NrdH-redoxin is a small bacterial redox protein with a thioredoxin-like fold. The site considered here spans a helix, the glycine-rich loop that follows it and a nearby strand.

Target sequence: MSGESGTLVVYTTTHCSDCRLAKAVLAETGTPYRHVNLDESPEAAATVMALNGGYRSVPTLVFPDGRVLVEPSRRELLEALKTMQRGA

Starting antibody Fv: VH: EVQLVESGGGLVQPGGSLRLSCAASGFTISNSMMHWVRQAPGKGLEWVASIVVSGGATSYADSVKGRFTISADTSKNTAYLQMNSLRAEDTAVYYCARRGIDTEDDDVRRELGKMYWGQGTLVTVSS VL: DIQMTQSPSSLSASVGDRVTITCRASQSVKDRLAWYQQKPGKAPKLLIYSASSLESGVPSRFSGSRSGTDFTLTISSLQPEDFATYYCQQRLIVPWTFGQGTKVEIK

Predicted starting complex, target first:
Amino acid sequence: MSGESGTLVVYTTTHCSDCRLAKAVLAETGTPYRHVNLDESPEAAATVMALNGGYRSVPTLVFPDGRVLVEPSRRELLEALKTMQRGA
Amino acid sequence: EVQLVESGGGLVQPGGSLRLSCAASGFTISNSMMHWVRQAPGKGLEWVASIVVSGGATSYADSVKGRFTISADTSKNTAYLQMNSLRAEDTAVYYCARRGIDTEDDDVRRELGKMYWGQGTLVTVSS
Amino acid sequence: DIQMTQSPSSLSASVGDRVTITCRASQSVKDRLAWYQQKPGKAPKLLIYSASSLESGVPSRFSGSRSGTDFTLTISSLQPEDFATYYCQQRLIVPWTFGQGTKVEIK
């Protein structure tokens, strides 16, 4: 979780095509988010590994309500965003 | 060879506290993700808590959040579970388990799914 | 939370039988699925990780497979030491939930 309650956090690495696709979905839906690059933060890498069982999987998205998506499909991400906008 | 030895279980009254220890040998926990998993008598397995030791990042099951704290002491090669405000439903055998962490090395990544378990320690919460 | 539904809850089989246990995830868990064997009074023993990778020292009669959100553990020819309870666990995202278990009993 970021220090900003109510903000989606997106963990990425520098060379990650799936991360670019996730960011495109967020842009298309007008969803604000905080971007964290694991290549720039060992602390963030540990956080991601704690969420998904030791893997540095990206993209990893942490929703304000605590839900976590790991390497989601476009469909999975759109569904999660709909739920967040309704009750987040 | 990898070994995990849990200790610290016992009988405790509701509202009480216990600290479980998981002493590791055959590897250095600093490069590990350590877990606690519990099993109530006659029931299935429930993940409880995890720590990425090198970064200190933790995660907890909702049923224990705010009451249990996982920690690690690399100088003793030991992970801990501090259990406070214990309830009858916390009665279980508590297992310690270890996984490696992702270093982006292909050989390490192929082995990340592997997991070692201790023998468990019984915690009984009863009046 | 991702729910893991195992079937059957129990089964009876004879030595030499082919045994199949299934586990369904309520949403995609990718290949982040493990299978465990547990005998009474013992810790779980990892059999299969990453849906289909066999753990070191586990006999080759054990195999795992995935079709979407459906996962299968197969024992090709059941041996006396294989009578146990088997659990699946998803390991994609917290909380890392287990199936409820399948008890394999001697017929």

The prefixes H: and L: mark the binder's heavy and light chains, and residues without a prefix belong to the target. Numbering runs sequentially along each chain rather than by an antibody scheme. All structures and outcomes were computed, and none was confirmed by experiment.

Round 1 applied H:D102S + L:L92I + L:I93F to the starting design. In CDR-H3, H:D102 had hydrogen-bonded to the backbone of G54 and R56, while in CDR-L3, L:L92 and L:I93 had rested on V70 and V68. With these swaps, the predicted hold on the target loosened. No reliable pose emerged, so the cause could not be traced.

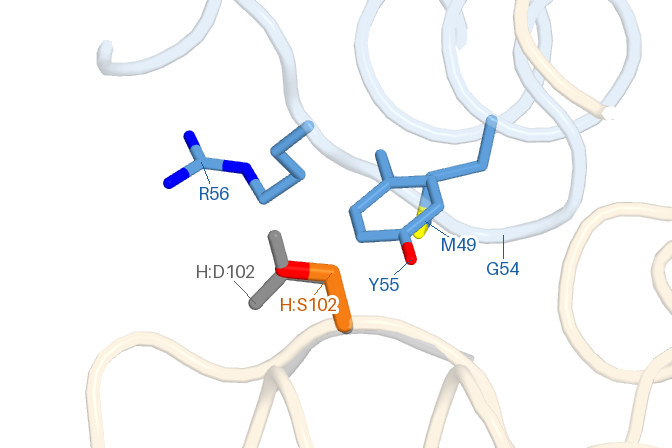
H:D102S near G54, Y55 and R56, with the old side chain gray, the new one orange and target residues blue. Dashes in these pictures mark polar contacts in a single prediction; the discussion ignores those that don't recur across predictions.

Round 2 tested H:I101V + H:G113I + L:V94I. H:I101 had lain against M49, H:G113 had grazed Y55, and L:V94 had paired backbone to backbone with L51. The predicted result was a setback. Both new isoleucines packed against the target, but H:V101 hardly reached M49, a loss that may have outweighed the gains.

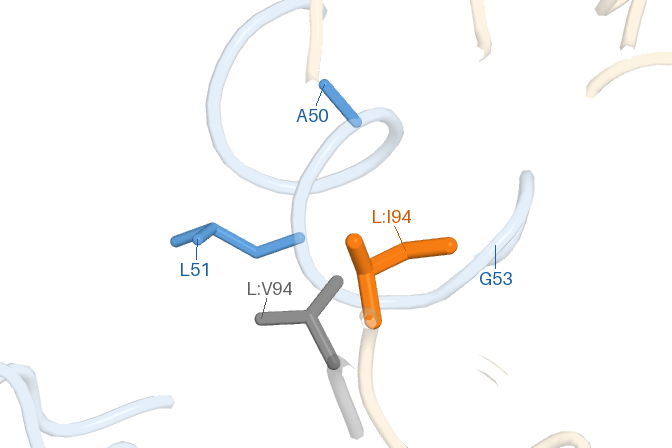
L:V94I beside A50, L51 and G53.

Round 3 combined H:M33Y + H:I101L + L:R32K. H:M33 in CDR-H1 had covered A50 and G53, H:I101 had met M49, and L:R32 in CDR-L1 had touched Y55 and hydrogen-bonded to S57. Against the current lead, still the starting design, this was a large predicted regression. The binder had no dependable placement from which to read a reason.

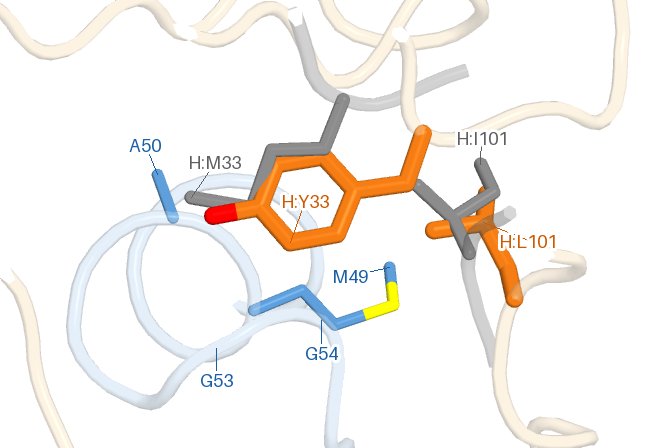
H:M33Y + H:I101L with M49, A50, G53 and G54.

Round 4 made the single swap L:W96F in CDR-L3, where tryptophan had sat against A50, N52 and G53. The modelled grip tightened, and this design became the current lead. Phenylalanine kept N52 and G53 while giving up A50. The smaller ring probably fitted more easily where the helix turns into the loop.

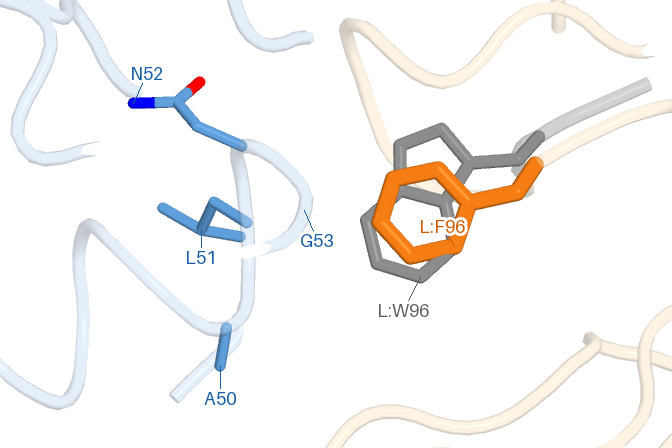
L:W96F beside A50, L51, N52 and G53.

Round 5 introduced H:G55Y + H:G100P + L:L92F. H:G55 in CDR-H2 and H:G100 in CDR-H3 had only brushed A46 and G54, respectively, and L:L92 had leaned on V70. The set was a computed improvement, and all three swaps were carried forward. H:Y55 spread across P42, E43 and A46, while L:F92 kept V70 and made a backbone hydrogen bond to N52. H:P100 added no contact, though proline can stiffen a loop. Wider coverage of the helix plausibly helped, but no swap could be credited alone.

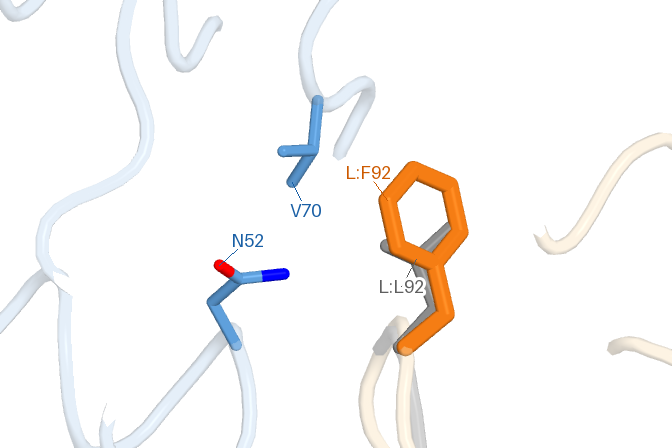
L:L92F with N52 and V70.

Round 6 tried H:L112Y, replacing a CDR-H3 leucine that had nestled against the target's Y55. The model showed a regression from the current lead. The tyrosine found no stable contact, and H:D102 lost both G54 and R56. The larger, more polar side chain may have displaced the loop.

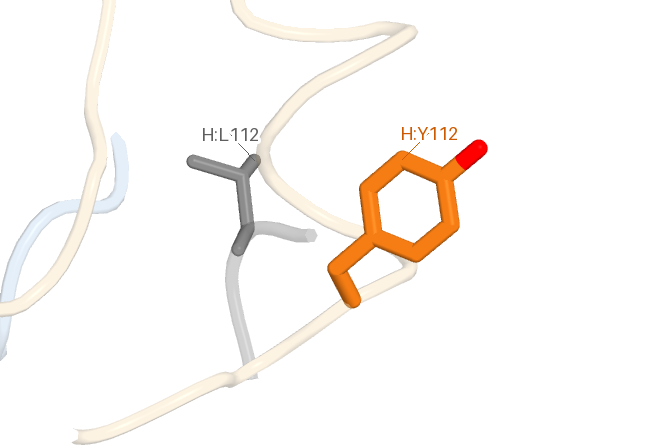
H:L112Y, with the old binder laid onto the new pose and no target residue close enough to draw.

Round 7 joined L:R32H + L:F92T + L:I93L. L:R32 had hydrogen-bonded to N52 and S57, L:F92 had met N52 and V70, and L:I93 had spanned V68 and V70. The predicted hold weakened. Histidine touched only Y55, threonine scarcely reached the target, and leucine retained just V68. Lost hydrogen bonds and thinner cover of the hydrophobic strand were both plausible causes.

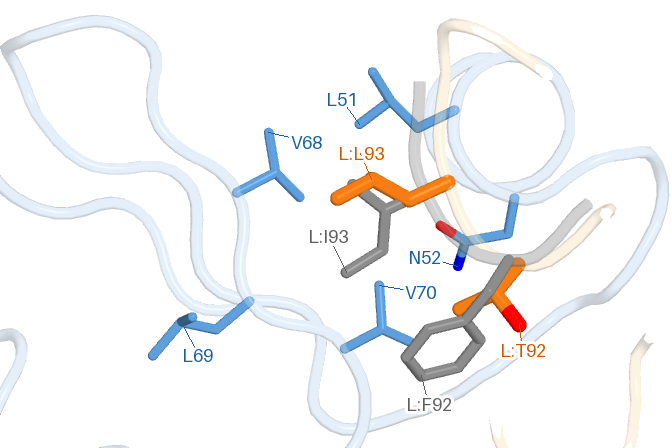
L:I93L + L:F92T near L51, N52, V68 and V70.

Round 8 examined H:Y55M + H:I101V + H:G113N. H:Y55 had covered P42, E43 and A46, H:I101 had touched M49 and G54, and H:G113 had skimmed the target's Y55. The prediction amounted to a setback. Methionine reached the same helix residues and asparagine hydrogen-bonded to Y55, but valine lost G54. As in round 2, shortening H:I101 may have cost useful packing.

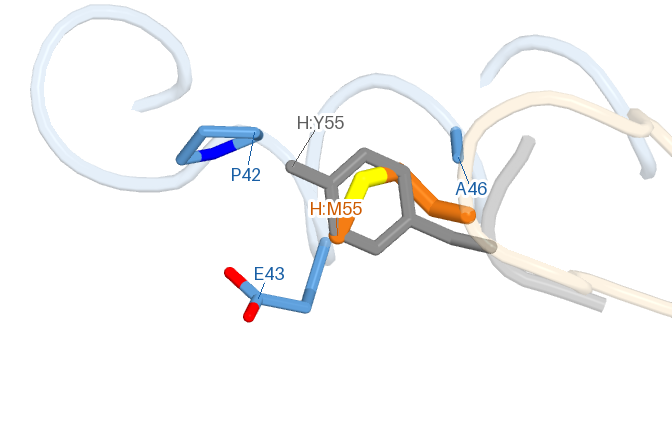
H:Y55M against P42, E43 and A46.

Round 9 tested L:R91N at a CDR-L3 position that had made only glancing contact with N52 and G53. It was a predicted improvement on the current lead and took its place. Asparagine stayed just as peripheral, but the backbones of H:L112 and H:G113 gained hydrogen bonds to Y55, while H:R99 lost its bond to G53. Removing the long, charged side chain may have let CDR-H3 settle around the target's tyrosine.

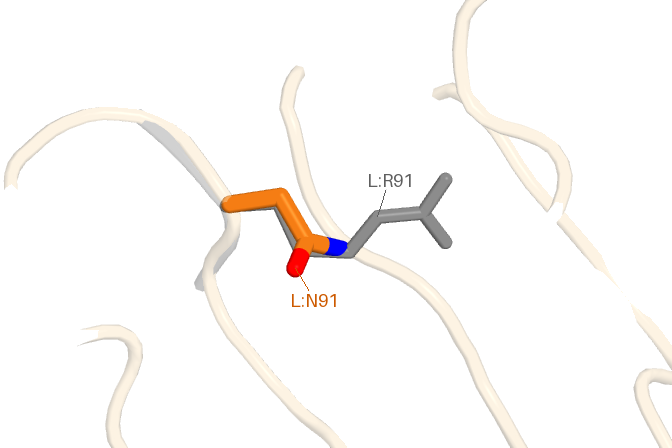
L:R91N, with no target residue close enough to draw.

Round 10 made the swap L:R32F. The arginine had lain against Y55 while hydrogen-bonding to S57 and the N52 backbone. With phenylalanine, the computed hold slackened. The ring preserved contact with Y55 but could form neither bond, and H:L112 lost its bond to Y55. This position seemed to need a long hydrogen-bond donor as well as packing surface.

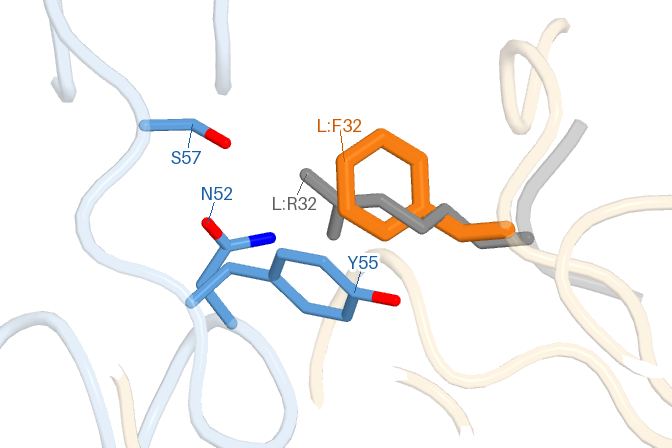
L:R32F with N52, Y55 and S57.

Round 11 tried L:S50Q in CDR-L2, where serine had just skirted Y55. The change was predicted to be neutral and was not kept. Glutamine reached far enough to hydrogen-bond to Y55, but such a bond may merely have replaced one made with water.

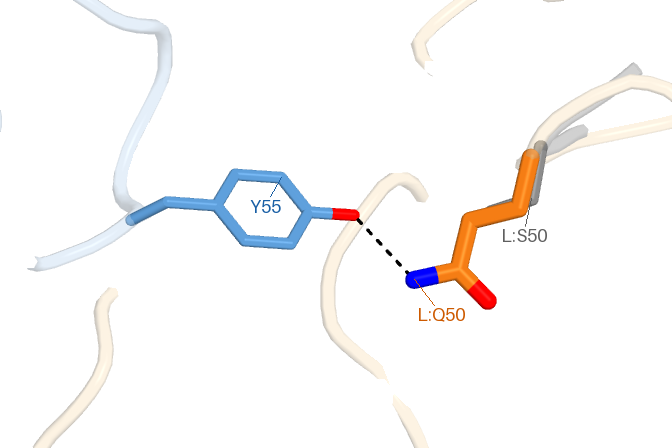
L:S50Q beside Y55.

Round 12 applied L:F96W, reversing the swap of round 4. Phenylalanine by then touched L51, N52 and G53. Relative to the current lead, the design regressed in the model. Tryptophan met the same residues and H:D102 gained a bond to R56, but H:L112 lost its bond to Y55. The bulkier ring again seemed the poorer fit, perhaps because it nudged neighboring loops.

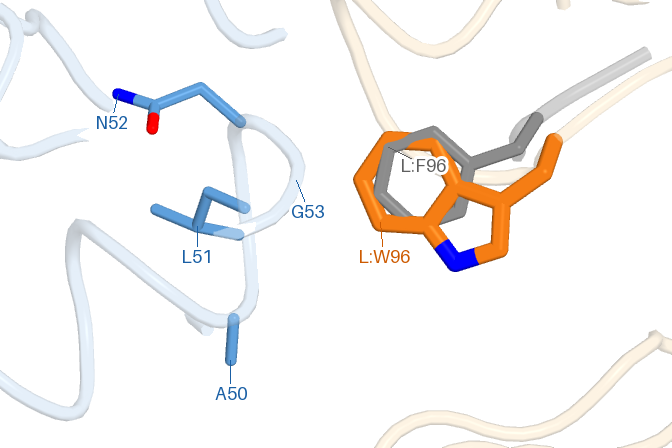
L:F96W beside A50, L51, N52 and G53.

Round 13 brought together H:S59R + H:E104A + L:R32W. H:S59 in CDR-H2 had grazed A50, H:E104 in CDR-H3 had formed a salt bridge with R56, and L:R32 had bonded to N52 and S57. The predicted hold loosened sharply. H:R59 packed against A50 and L51, but alanine lost R56, tryptophan kept only Y55, and H:Y55 slipped off P42 and E43. Stripping polar partners from the target loop probably contributed.

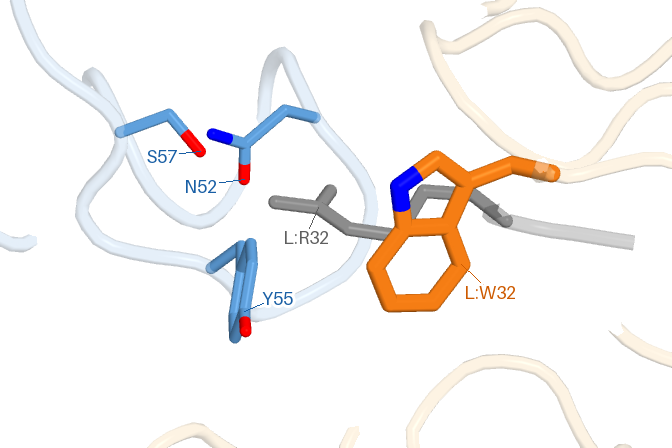
L:R32W with N52, Y55 and S57.

Round 14 tested H:D102E + L:S50N + L:F96G. H:D102 had paired with the G54 backbone and touched R56, L:S50 had brushed Y55, and L:F96 had covered L51, N52 and G53. The computed setback was large. Glutamate kept those contacts and bonded to the R56 backbone, and asparagine remained marginal, but glycine had no lasting contact. The gap left by the ring was a likely, though unisolated, cause.

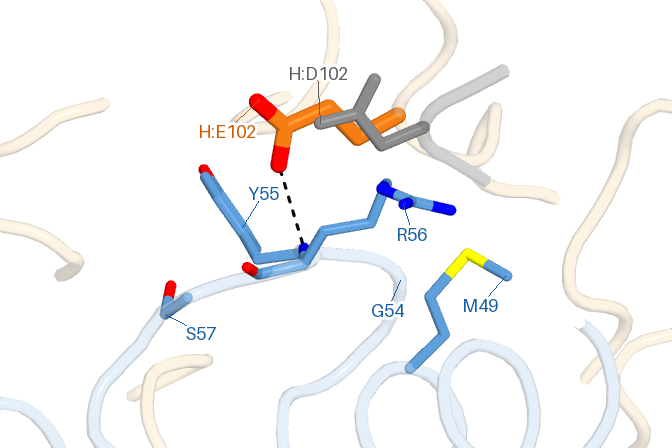
H:D102E near G54, Y55, R56 and S57.

Round 15 made the swap L:S28D in CDR-L1, where serine had lain at the fringe of E76. The prediction showed essentially no change from the current lead, which stayed in place. Aspartate brought a negative charge near the glutamate, but water may have screened the repulsion at this edge.

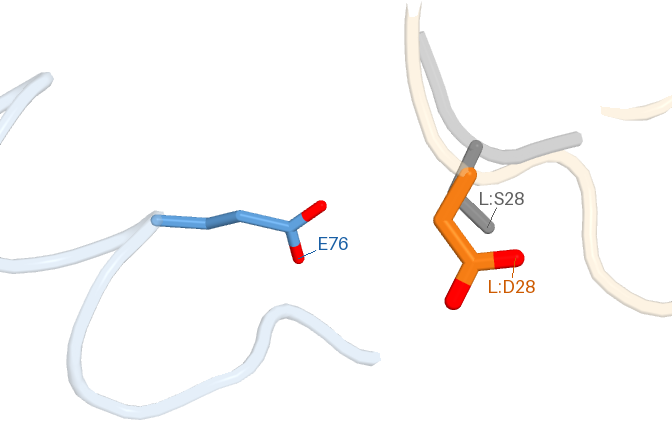
L:S28D near E76.

Round 16 combined H:M33I + H:Y55M + L:F92L. The old residues had rested, in that order, on A50 and G53, on P42, E43 and A46, and on V70. The modelled grip weakened. Isoleucine shifted from A50 toward G54, while methionine and leucine kept their predecessors' partners. Aromatic rings may have covered those surfaces more fully, but the contacts did not settle the cause.

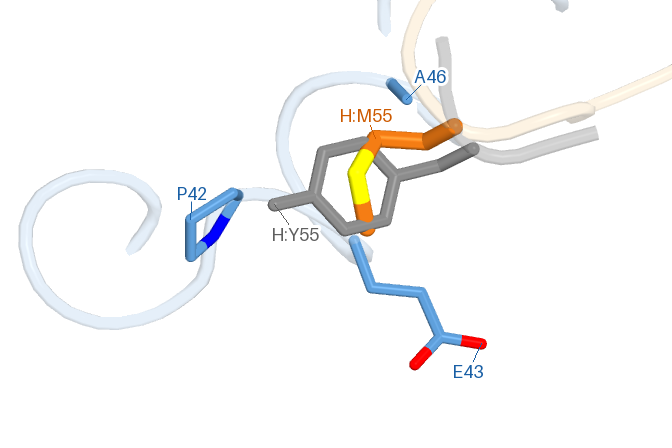
H:Y55M against P42, E43 and A46.

Round 17 introduced H:R99S + H:D102Y + L:V94L. H:R99 in CDR-H3 had pressed against G53, H:D102 had engaged G54 and R56, and L:V94 had paired with L51. The result was a major predicted setback. Tyrosine and leucine preserved the backbone bonds and added packing, but serine hardly reached G53, and H:E104 lost its salt bridge to R56. A rearranged CDR-H3 may have cost more than the added bulk returned.

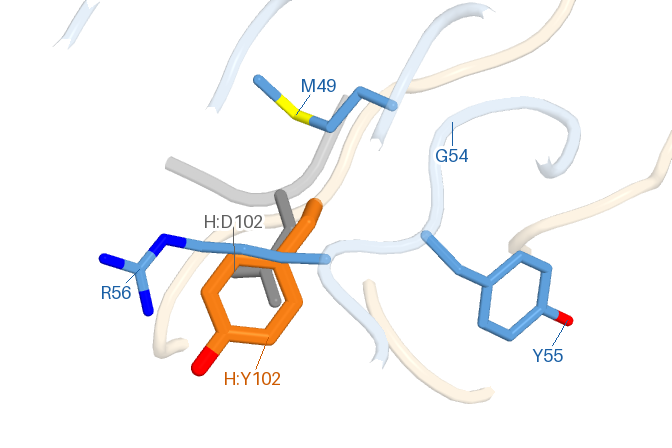
H:D102Y near M49, G54, Y55 and R56.

Round 18 tried H:D102T alone, replacing the aspartate that lay against R56 and paired with the G54 backbone. The design was predicted to fall behind the current lead. Threonine merely grazed M49, while H:I101 lost its packing on M49 and H:E104 its packing on R56. Aspartate may help position this stretch of CDR-H3, although glutamate and tyrosine had also allowed the backbone bond.

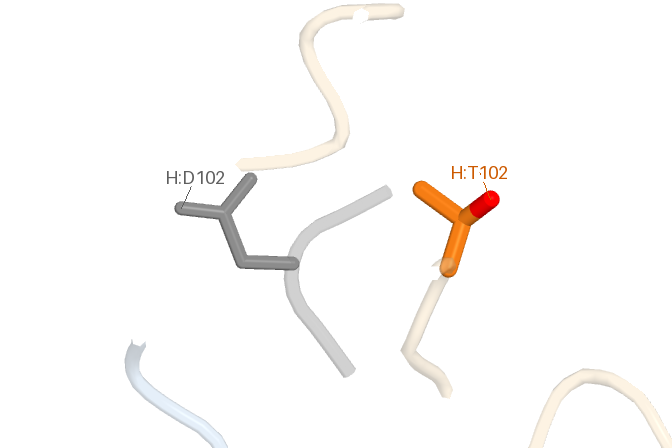
H:D102T, with the old binder laid onto the new pose and no target residue close enough to draw.

The best design overall was the one from round 9, carrying H:G55Y + H:G100P + L:R91N + L:L92F + L:W96F. It had a confidently modelled interface and was predicted to bind far better than the start.

Final sequence: VH: EVQLVESGGGLVQPGGSLRLSCAASGFTISNSMMHWVRQAPGKGLEWVASIVVSYGATSYADSVKGRFTISADTSKNTAYLQMNSLRAEDTAVYYCARRPIDTEDDDVRRELGKMYWGQGTLVTVSS VL: DIQMTQSPSSLSASVGDRVTITCRASQSVKDRLAWYQQKPGKAPKLLIYSASSLESGVPSRFSGSRSGTDFTLTISSLQPEDFATYYCQQNFIVPFTFGQGTKVEIK

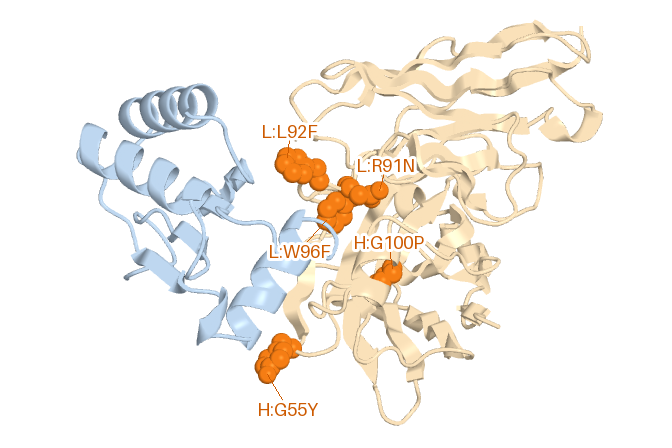
The whole final complex, with the target pale blue, the binder pale orange and side chains that differ from the start as orange spheres.

For this target, the predictions favor hydrophobic cover on the helix and strand, with polar partners for the loop between them. The best-supported choices, each tested singly, are a medium-sized ring at L:F96, a small polar residue at L:N91, an arginine at L:R32 reaching N52 and S57, a leucine at H:L112 against Y55, and an aspartate at H:D102 beside G54 and R56.

Combined swaps lend weaker support to aromatics at H:Y55 over the helix and L:F92 over V70, and to nonpolar packing by H:M33, H:I101 and L:I93. They also favor keeping H:R99 against G53, the acidic H:E104 against R56, and L:V94 paired with L51.

The predictions argue against enlarging L:F96 or H:L112, emptying the L:F96 position, and trading the hydrogen bonds of L:R32 for a ring. Polar swaps at the fringe, as at L:S28 and L:S50, offer no expected gain.